# Design review: a nanobody against the LexA repressor

The nanobody covers a mostly helical face of the LexA repressor from Pseudomonadota, where phenylalanines and alanines form a hydrophobic patch bordered by glutamates and asparagines.

Target sequence: MLRITTRQQEILEFIRNALENFGAPPTRAEIATAFGFASHNAAEEHLRALARKGLITLEPGSARGIRLVEQLGLPLIGSVADRQCRRR

Starting nanobody: EVQLVESGGGQVETGGSLRLSCQASGSTSSILAMAWFRQRPGKEREFVATILISSGSTTYGSSVKGRFTISRDNAKSTVYLQMNSLKPEDTAVYYCYAYDDSGESWGQGTQVTVSS

Structure prediction before any mutation:
Amino acid sequence: MLRITTRQQEILEFIRNALENFGAPPTRAEIATAFGFASHNAAEEHLRALARKGLITLEPGSARGIRLVEQLGLPLIGSVADRQCRRR
Amino acid sequence: EVQLVESGGGQVETGGSLRLSCQASGSTSSILAMAWFRQRPGKEREFVATILISSGSTTYGSSVKGRFTISRDNAKSTVYLQMNSLKPEDTAVYYCYAYDDSGESWGQGTQVTVSS
């Protein structure tokens, strides 16, 4: 069972919608403004909590370096499902 | 890109009510959040309220919670701020904000003056 707060779900959906509609994730500053967080540090704390839960990854030194784990594609790379060959 | 136009500002007595409107135009289907900010005399711009477009979830600044209500119409192009029980400290320029496909968009602001 995925244990996330309502606020965490809203931030994830906001990031997902930005990726789907704009082709890029929001910056930390943009999240802080849109959600009414007091600072960029408050937004960063929410993002680090999501990253600890394995829901996003954060690229250091990148303003738009938030990535959704579900956007990394299917786990076929290194998966046994793709290594099943049909032989004779 | 989105353009935002605020209206409904004006002068009102303490304890009164006022309703602000913000009409969005342009690529309005891309808007993910709309919000109100205000700048009180001698202060920095501060958060008032936000509404997330996909969920309809609202968030309020602590100084306005219980007195102000953010809402939007069914067409998703107009956002309102219902301001009740107004106080002199609510006197400010109120700005509409949207997060859209160009990033952040701001309106020109509308003056609200609450007289004692």

All structures and binding changes here come from computation, not from laboratory measurement. Numbering runs sequentially along each chain rather than by an antibody scheme, and residues belong to the binder unless marked as the target's.

At the start, Leu32 in CDR1 and Tyr99 in CDR3 cover target Phe14 and Phe22. CDR2 hydrogen-bonds to target Arg7, Glu10, Asn17 and Ala34, while Phe37, Tyr97 and Trp106 gather around target Thr33. This design serves as the first lead.

## 1. L32N/Y99V/E104R

L32N/Y99V/E104R is predicted to diminish binding sharply, and the variant has no reliable pose. Polar Asn32 and small Val99 probably cover target Phe14 and Phe22 poorly. Arg104 reverses a charge beside target Glu30, which looks attractive, but its own effect cannot be separated from the others.

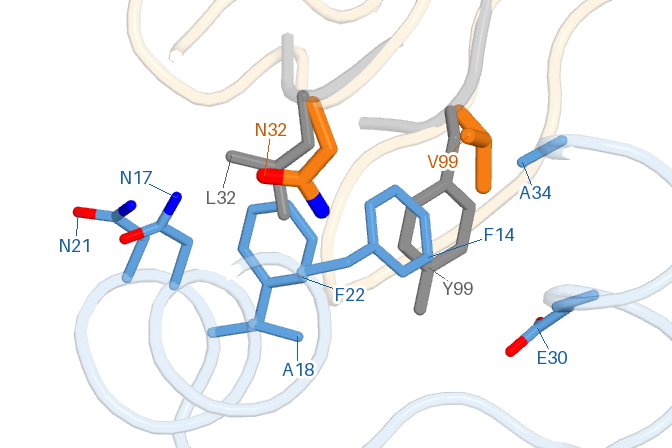
Y99V and L32N laid onto the lead's pose near target Phe14, Phe22 and Glu30, with old side chains gray, new ones orange and target residues blue. The close-ups each come from a single predicted structure, whose polar contacts are dashed; the text counts only contacts that most of the models share.

## 2. L52K/S57Y/Y99F

L52K/S57Y/Y99F is expected to hurt badly, leaving the binder's placement uncertain. In the current lead, Leu52 rests against target Glu10 and Phe35, and Ser57 hydrogen-bonds to that glutamate. A charged lysine and a bulky tyrosine may fit this CDR2 region poorly. Phe99 keeps the ring but cannot hydrogen-bond to target Glu30, a change whose cost, if any, is not isolated here.

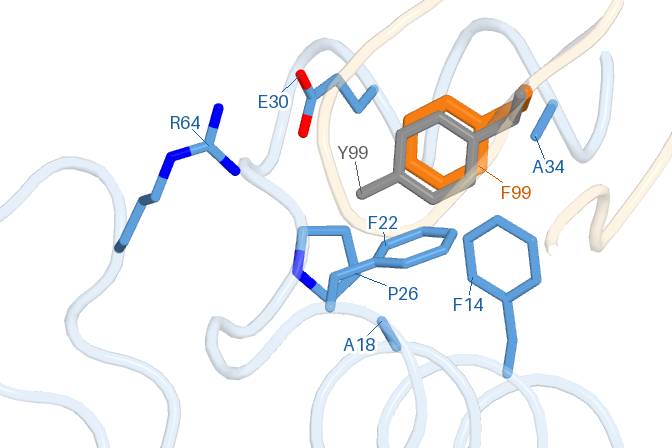
Y99F laid onto the lead's pose among target Phe14, Phe22, Pro26 and Glu30.

## 3. T50V/S57T/D100H

T50V/S57T/D100H is predicted to destabilize the complex severely. Thr50 hydrogen-bonds to the backbone of target Ala34, Ser57 bonds to target Glu10, and Asp100 only grazes target Phe22. Valine keeps threonine's bulk without its polarity, and Thr57 adds a methyl group beside a polar contact. With no dependable pose, the contacts do not explain so large a loss.

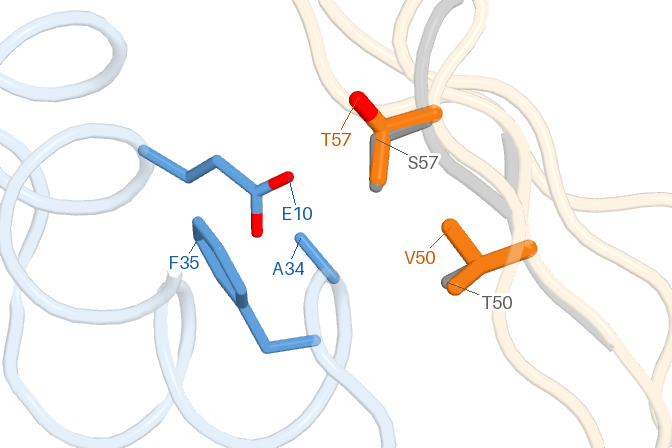
T50V and S57T overlaid on the lead's pose beside target Glu10, Ala34 and Phe35.

## 4. L52V/Y99H/D101I

With L52V/Y99H/D101I, predicted binding falls steeply and no convincing pose emerges. Valine shortens the reach of position 52 toward target Glu10 and Phe35, and Ile101 replaces an acid lying against target Phe22. His99 offers the hydrophobic patch a smaller, more polar ring, so poorer nonpolar packing is a plausible cause.

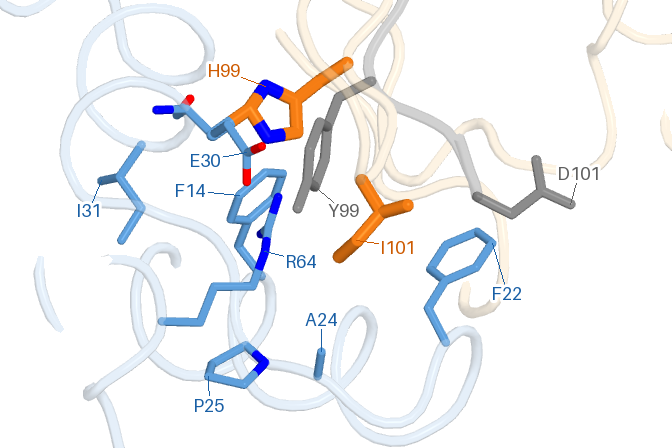
Y99H and D101I near target Phe14, Phe22 and Glu30.

## 5. S30N/Y97V/Y99F

S30N/Y97V/Y99F is expected to hurt greatly, and the binder cannot be placed with confidence. Ser30 hardly reaches target Phe22, whereas Tyr97 lies across target Thr33 and Ala34, a surface that valine is probably too short to cover. Y99F again comes with other mutations, so its role stays open.

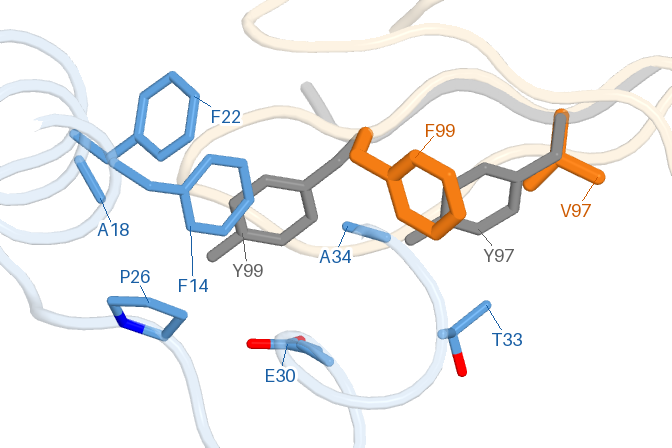
Y99F and Y97V overlaid on the lead's pose with target Phe14, Phe22, Thr33 and Ala34.

## 6. L32V/D101R

L32V/D101R is predicted to boost binding and becomes the current lead. Val32 still packs against target Phe14, Asn17 and Phe22, though it no longer reaches target Ala18. Arg101 keeps the contact with target Phe22 and adds a hydrogen bond to the backbone of target Asn21. Arginine plausibly suits this spot because its long stem can lie against a ring while its tip donates hydrogen bonds.

Elsewhere, the Ser30 backbone bonds to target Asn21, Ala33 meets target Phe14, and Phe47 meets target Phe35. Leu52 loses target Phe35, and Thr59 loses its bond to target Arg7. Neither mutation can be credited alone.

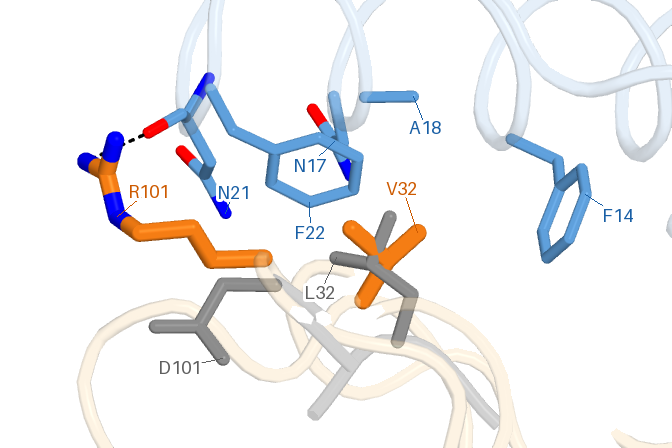
L32V and D101R beside target Phe14, Asn17, Asn21 and Phe22.

## 7. S54R/T58P/Y99F

S54R/T58P/Y99F is predicted to stabilize the complex, and all three mutations carry forward. In the preceding lead, Ser54 only brushes target Glu13 and Asn17. Arg54 hydrogen-bonds to target Asn17 and Asn21 and forms a salt bridge with target Glu20, a likely though unisolated source of the gain. Pro58, like the threonine before it, scarcely meets target Glu10.

Phe99 gives up the hydrogen bond to target Glu30 but retains its packing there and on target Phe14, Phe22 and Pro26. The hydroxyl is therefore dispensable in this background, which points to the accompanying mutations in variants 2 and 5. Val32 also gains contact with target Ala18, and Leu52 with target Phe14.

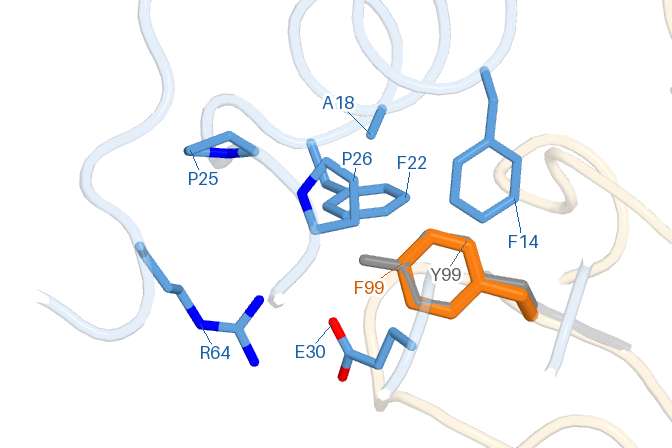
Y99F among target Phe14, Phe22, Pro26 and Glu30.

## 8. T50Y/T59I

T50Y/T59I is predicted to diminish binding heavily against the new lead, and yields no trustworthy pose. Thr50 sits directly against target Ala34, where a tyrosine ring may not fit. Thr59 hydrogen-bonds to target Glu10 in the current lead, which an isoleucine side chain cannot do.

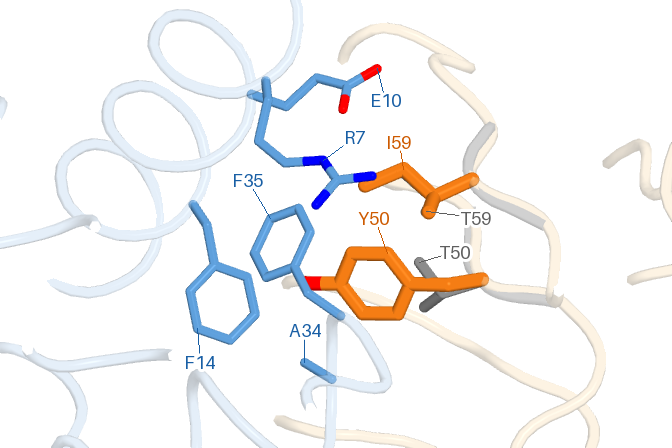
T50Y and T59I laid onto the lead's pose near target Glu10, Ala34 and Phe35.

## 9. L52H/Y97L/D100V

A large loss of binding is expected from L52H/Y97L/D100V, whose pose is unresolved. Leu52 now packs against target Glu10, Glu13 and Phe14, and a rigid, polar histidine may match that surface poorly. Leu97 removes the flat ring covering target Thr33 and Ala34, while Val100 alters a position with little direct contact.

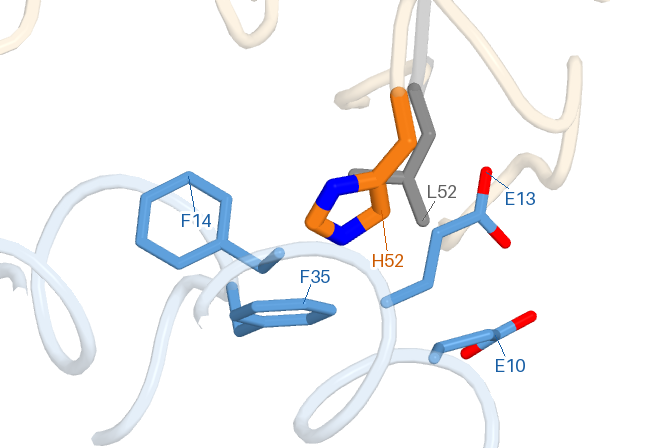
L52H overlaid on the lead's pose beside target Glu10, Glu13 and Phe14.

## 10. S55Y/T59E/E104M

S55Y/T59E/E104M is predicted to destabilize the complex strongly. Tyrosine replaces the small serine that bonds to target Glu13, and Glu59 brings a negative charge toward target Glu10. Met104 removes an acid that packs against target Glu30. Crowding at 55 and repulsion at 59 are reasonable suspects, but there is no reliable pose to check them against.

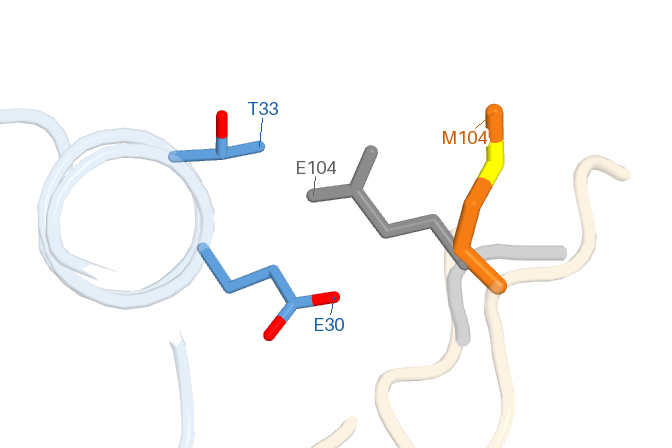
E104M laid onto the lead's pose next to target Glu30 and Thr33.

## 11. T50L/L52N/E104H

T50L/L52N/E104H is expected to hurt severely, with no clear placement on the target. Leu50 adds bulk beside target Ala34, and Asn52 makes the contact with target Phe14 polar, either of which could unsettle CDR2. His104 changes the neighbor of target Glu30, to unknown effect.

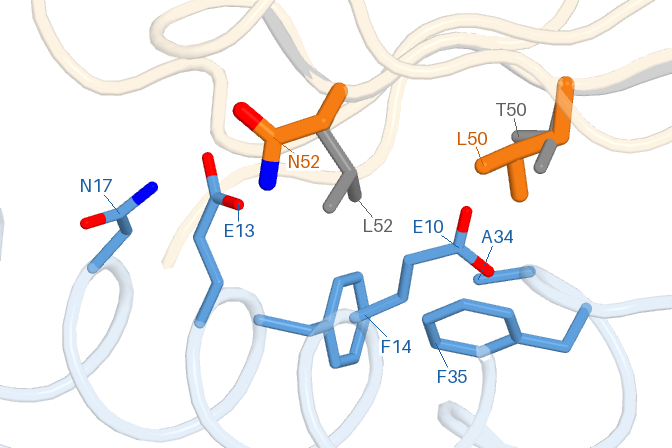
L52N and T50L overlaid on the lead's pose with target Glu10, Phe14, Ala34 and Phe35.

## 12. S30N/R54L

S30N/R54L is predicted to diminish binding drastically, and its pose is uncertain. Leucine cannot reproduce the bonds that Arg54 makes to target Asn17, Glu20 and Asn21. Ser30 bonds to target Asn21 through its backbone, which asparagine could in principle preserve, so R54L is the likelier cause.

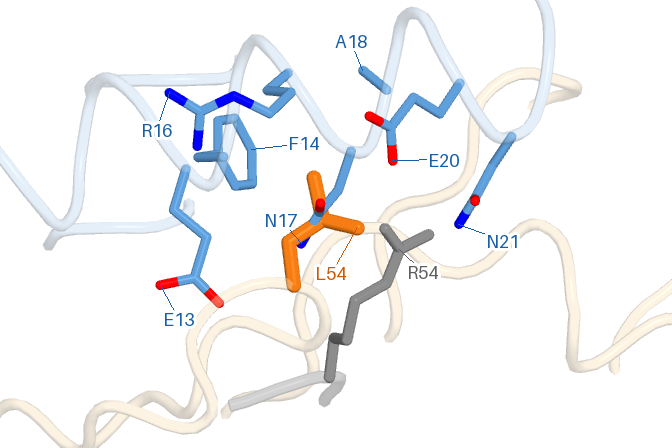
R54L laid onto the lead's pose facing target Asn17, Glu20 and Asn21.

## 13. T50G/D100S/S102G

T50G/D100S/S102G is expected to help, and it becomes the current lead. Gly50 gives up both the packing and the hydrogen bond with target Ala34. Ser100 stays at the fringe of target Phe22, and position 102 has no lasting contact before or after. Ser57 gains packing against target Glu10, while Thr59 loses its bond to that residue.

These contacts do not explain the gain. Glycines may let the loops settle, or removing Asp100 may ease repulsion from an acidic surface. The Thr50 hydrogen bond is evidently not essential here.

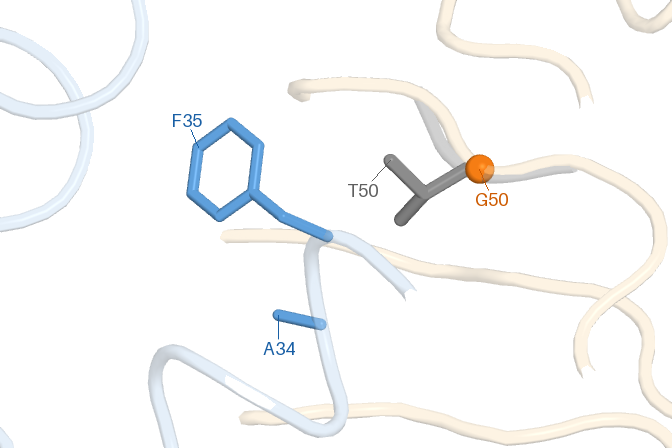
T50G beside target Ala34 and Phe35.

## 14. L52Y/S100L/E104D

L52Y/S100L/E104D is predicted to destabilize the complex greatly, leaving no credible pose. Tyrosine may be too large for the space Leu52 fills among target Glu10, Glu13 and Phe14. Asp104 shortens the side chain that packs against target Glu30, and Leu100 adds hydrophobic bulk at the edge of the interface.

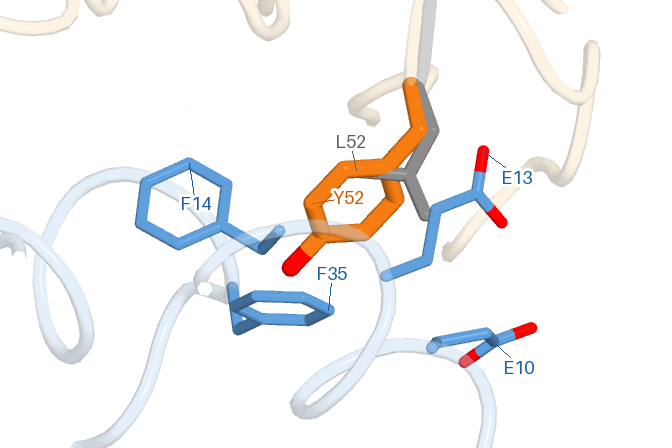
L52Y overlaid on the lead's pose among target Glu10, Glu13 and Phe14.

## 15. R54K/T59P/G103S

Predicted binding drops sharply with R54K/T59P/G103S, and the binder's position is unresolved. Lysine keeps the charge but lacks the broad guanidinium group with which Arg54 can span target Asn17, Glu20 and Asn21. Thr59 and Gly103 make only glancing contacts, yet adding a proline or removing a glycine could distort the backbone, so lysine may not be responsible.

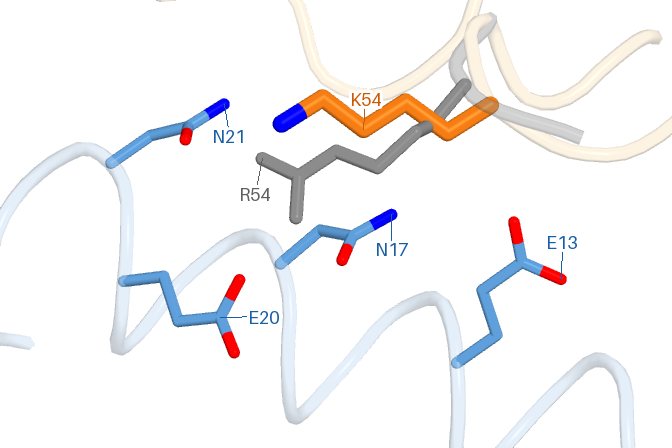
R54K laid onto the lead's pose near target Asn17, Glu20 and Asn21.

## 16. S30R/A33N/S55K

S30R/A33N/S55K is expected to hurt badly and gives no dependable pose. Asn33 puts a larger, polar group where alanine touches target Phe14. Lys55 could pair with target Glu13, but it replaces a serine that bonds to that residue through both backbone and side chain. Arg30 adds charge where the contact with target Asn21 uses only the backbone. Extra positive charge does not rescue this combination.

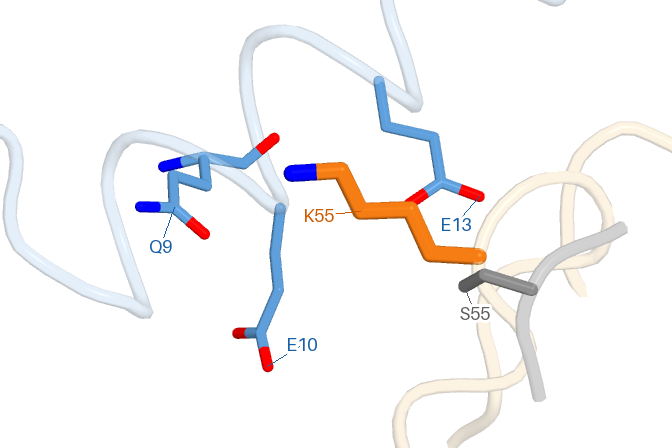
S55K overlaid on the lead's pose beside target Gln9, Glu10 and Glu13.

## The resulting design and what the target favors

Variant 13 is the best design overall and is predicted to bind far better than the start. It carries L32V/T50G/S54R/T58P/Y99F/D100S/D101R/S102G.

Final nanobody: EVQLVESGGGQVETGGSLRLSCQASGSTSSIVAMAWFRQRPGKEREFVAGILIRSGSPTYGSSVKGRFTISRDNAKSTVYLQMNSLKPEDTAVYYCYAFSRGGESWGQGTQVTVSS

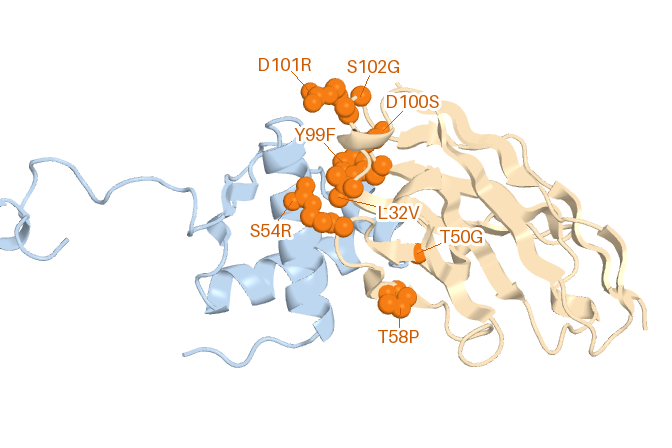
The whole final complex, with the target pale blue, the binder pale orange and side chains that differ from the start as orange spheres.

The predictions favor a nonpolar center, with compact Val32 and aromatic Phe99 over target Phe14 and Phe22, and small Ala33 and aliphatic Leu52 also against target Phe14. Phe37, Tyr97 and Trp106 supply rings around target Thr33, Phe47 covers target Phe35 and Gly36, and Glu104 rests against target Glu30.

At the polar rim, they favor well-placed hydrogen-bond donors: Arg54 for target Asn17, Glu20 and Asn21, Arg101 and the Ser30 backbone for target Asn21, and small Ser55 and Ser57 for target Glu13 and Glu10, respectively.

They disfavor variants that replace Leu52, Arg54, Ser55, Ser57, Tyr97 or Glu104, put a hydrophobic or bulky residue at 50, or lose the six-membered ring at 99. Every variant combines mutations, so each of these preferences is an inference from groups of changes.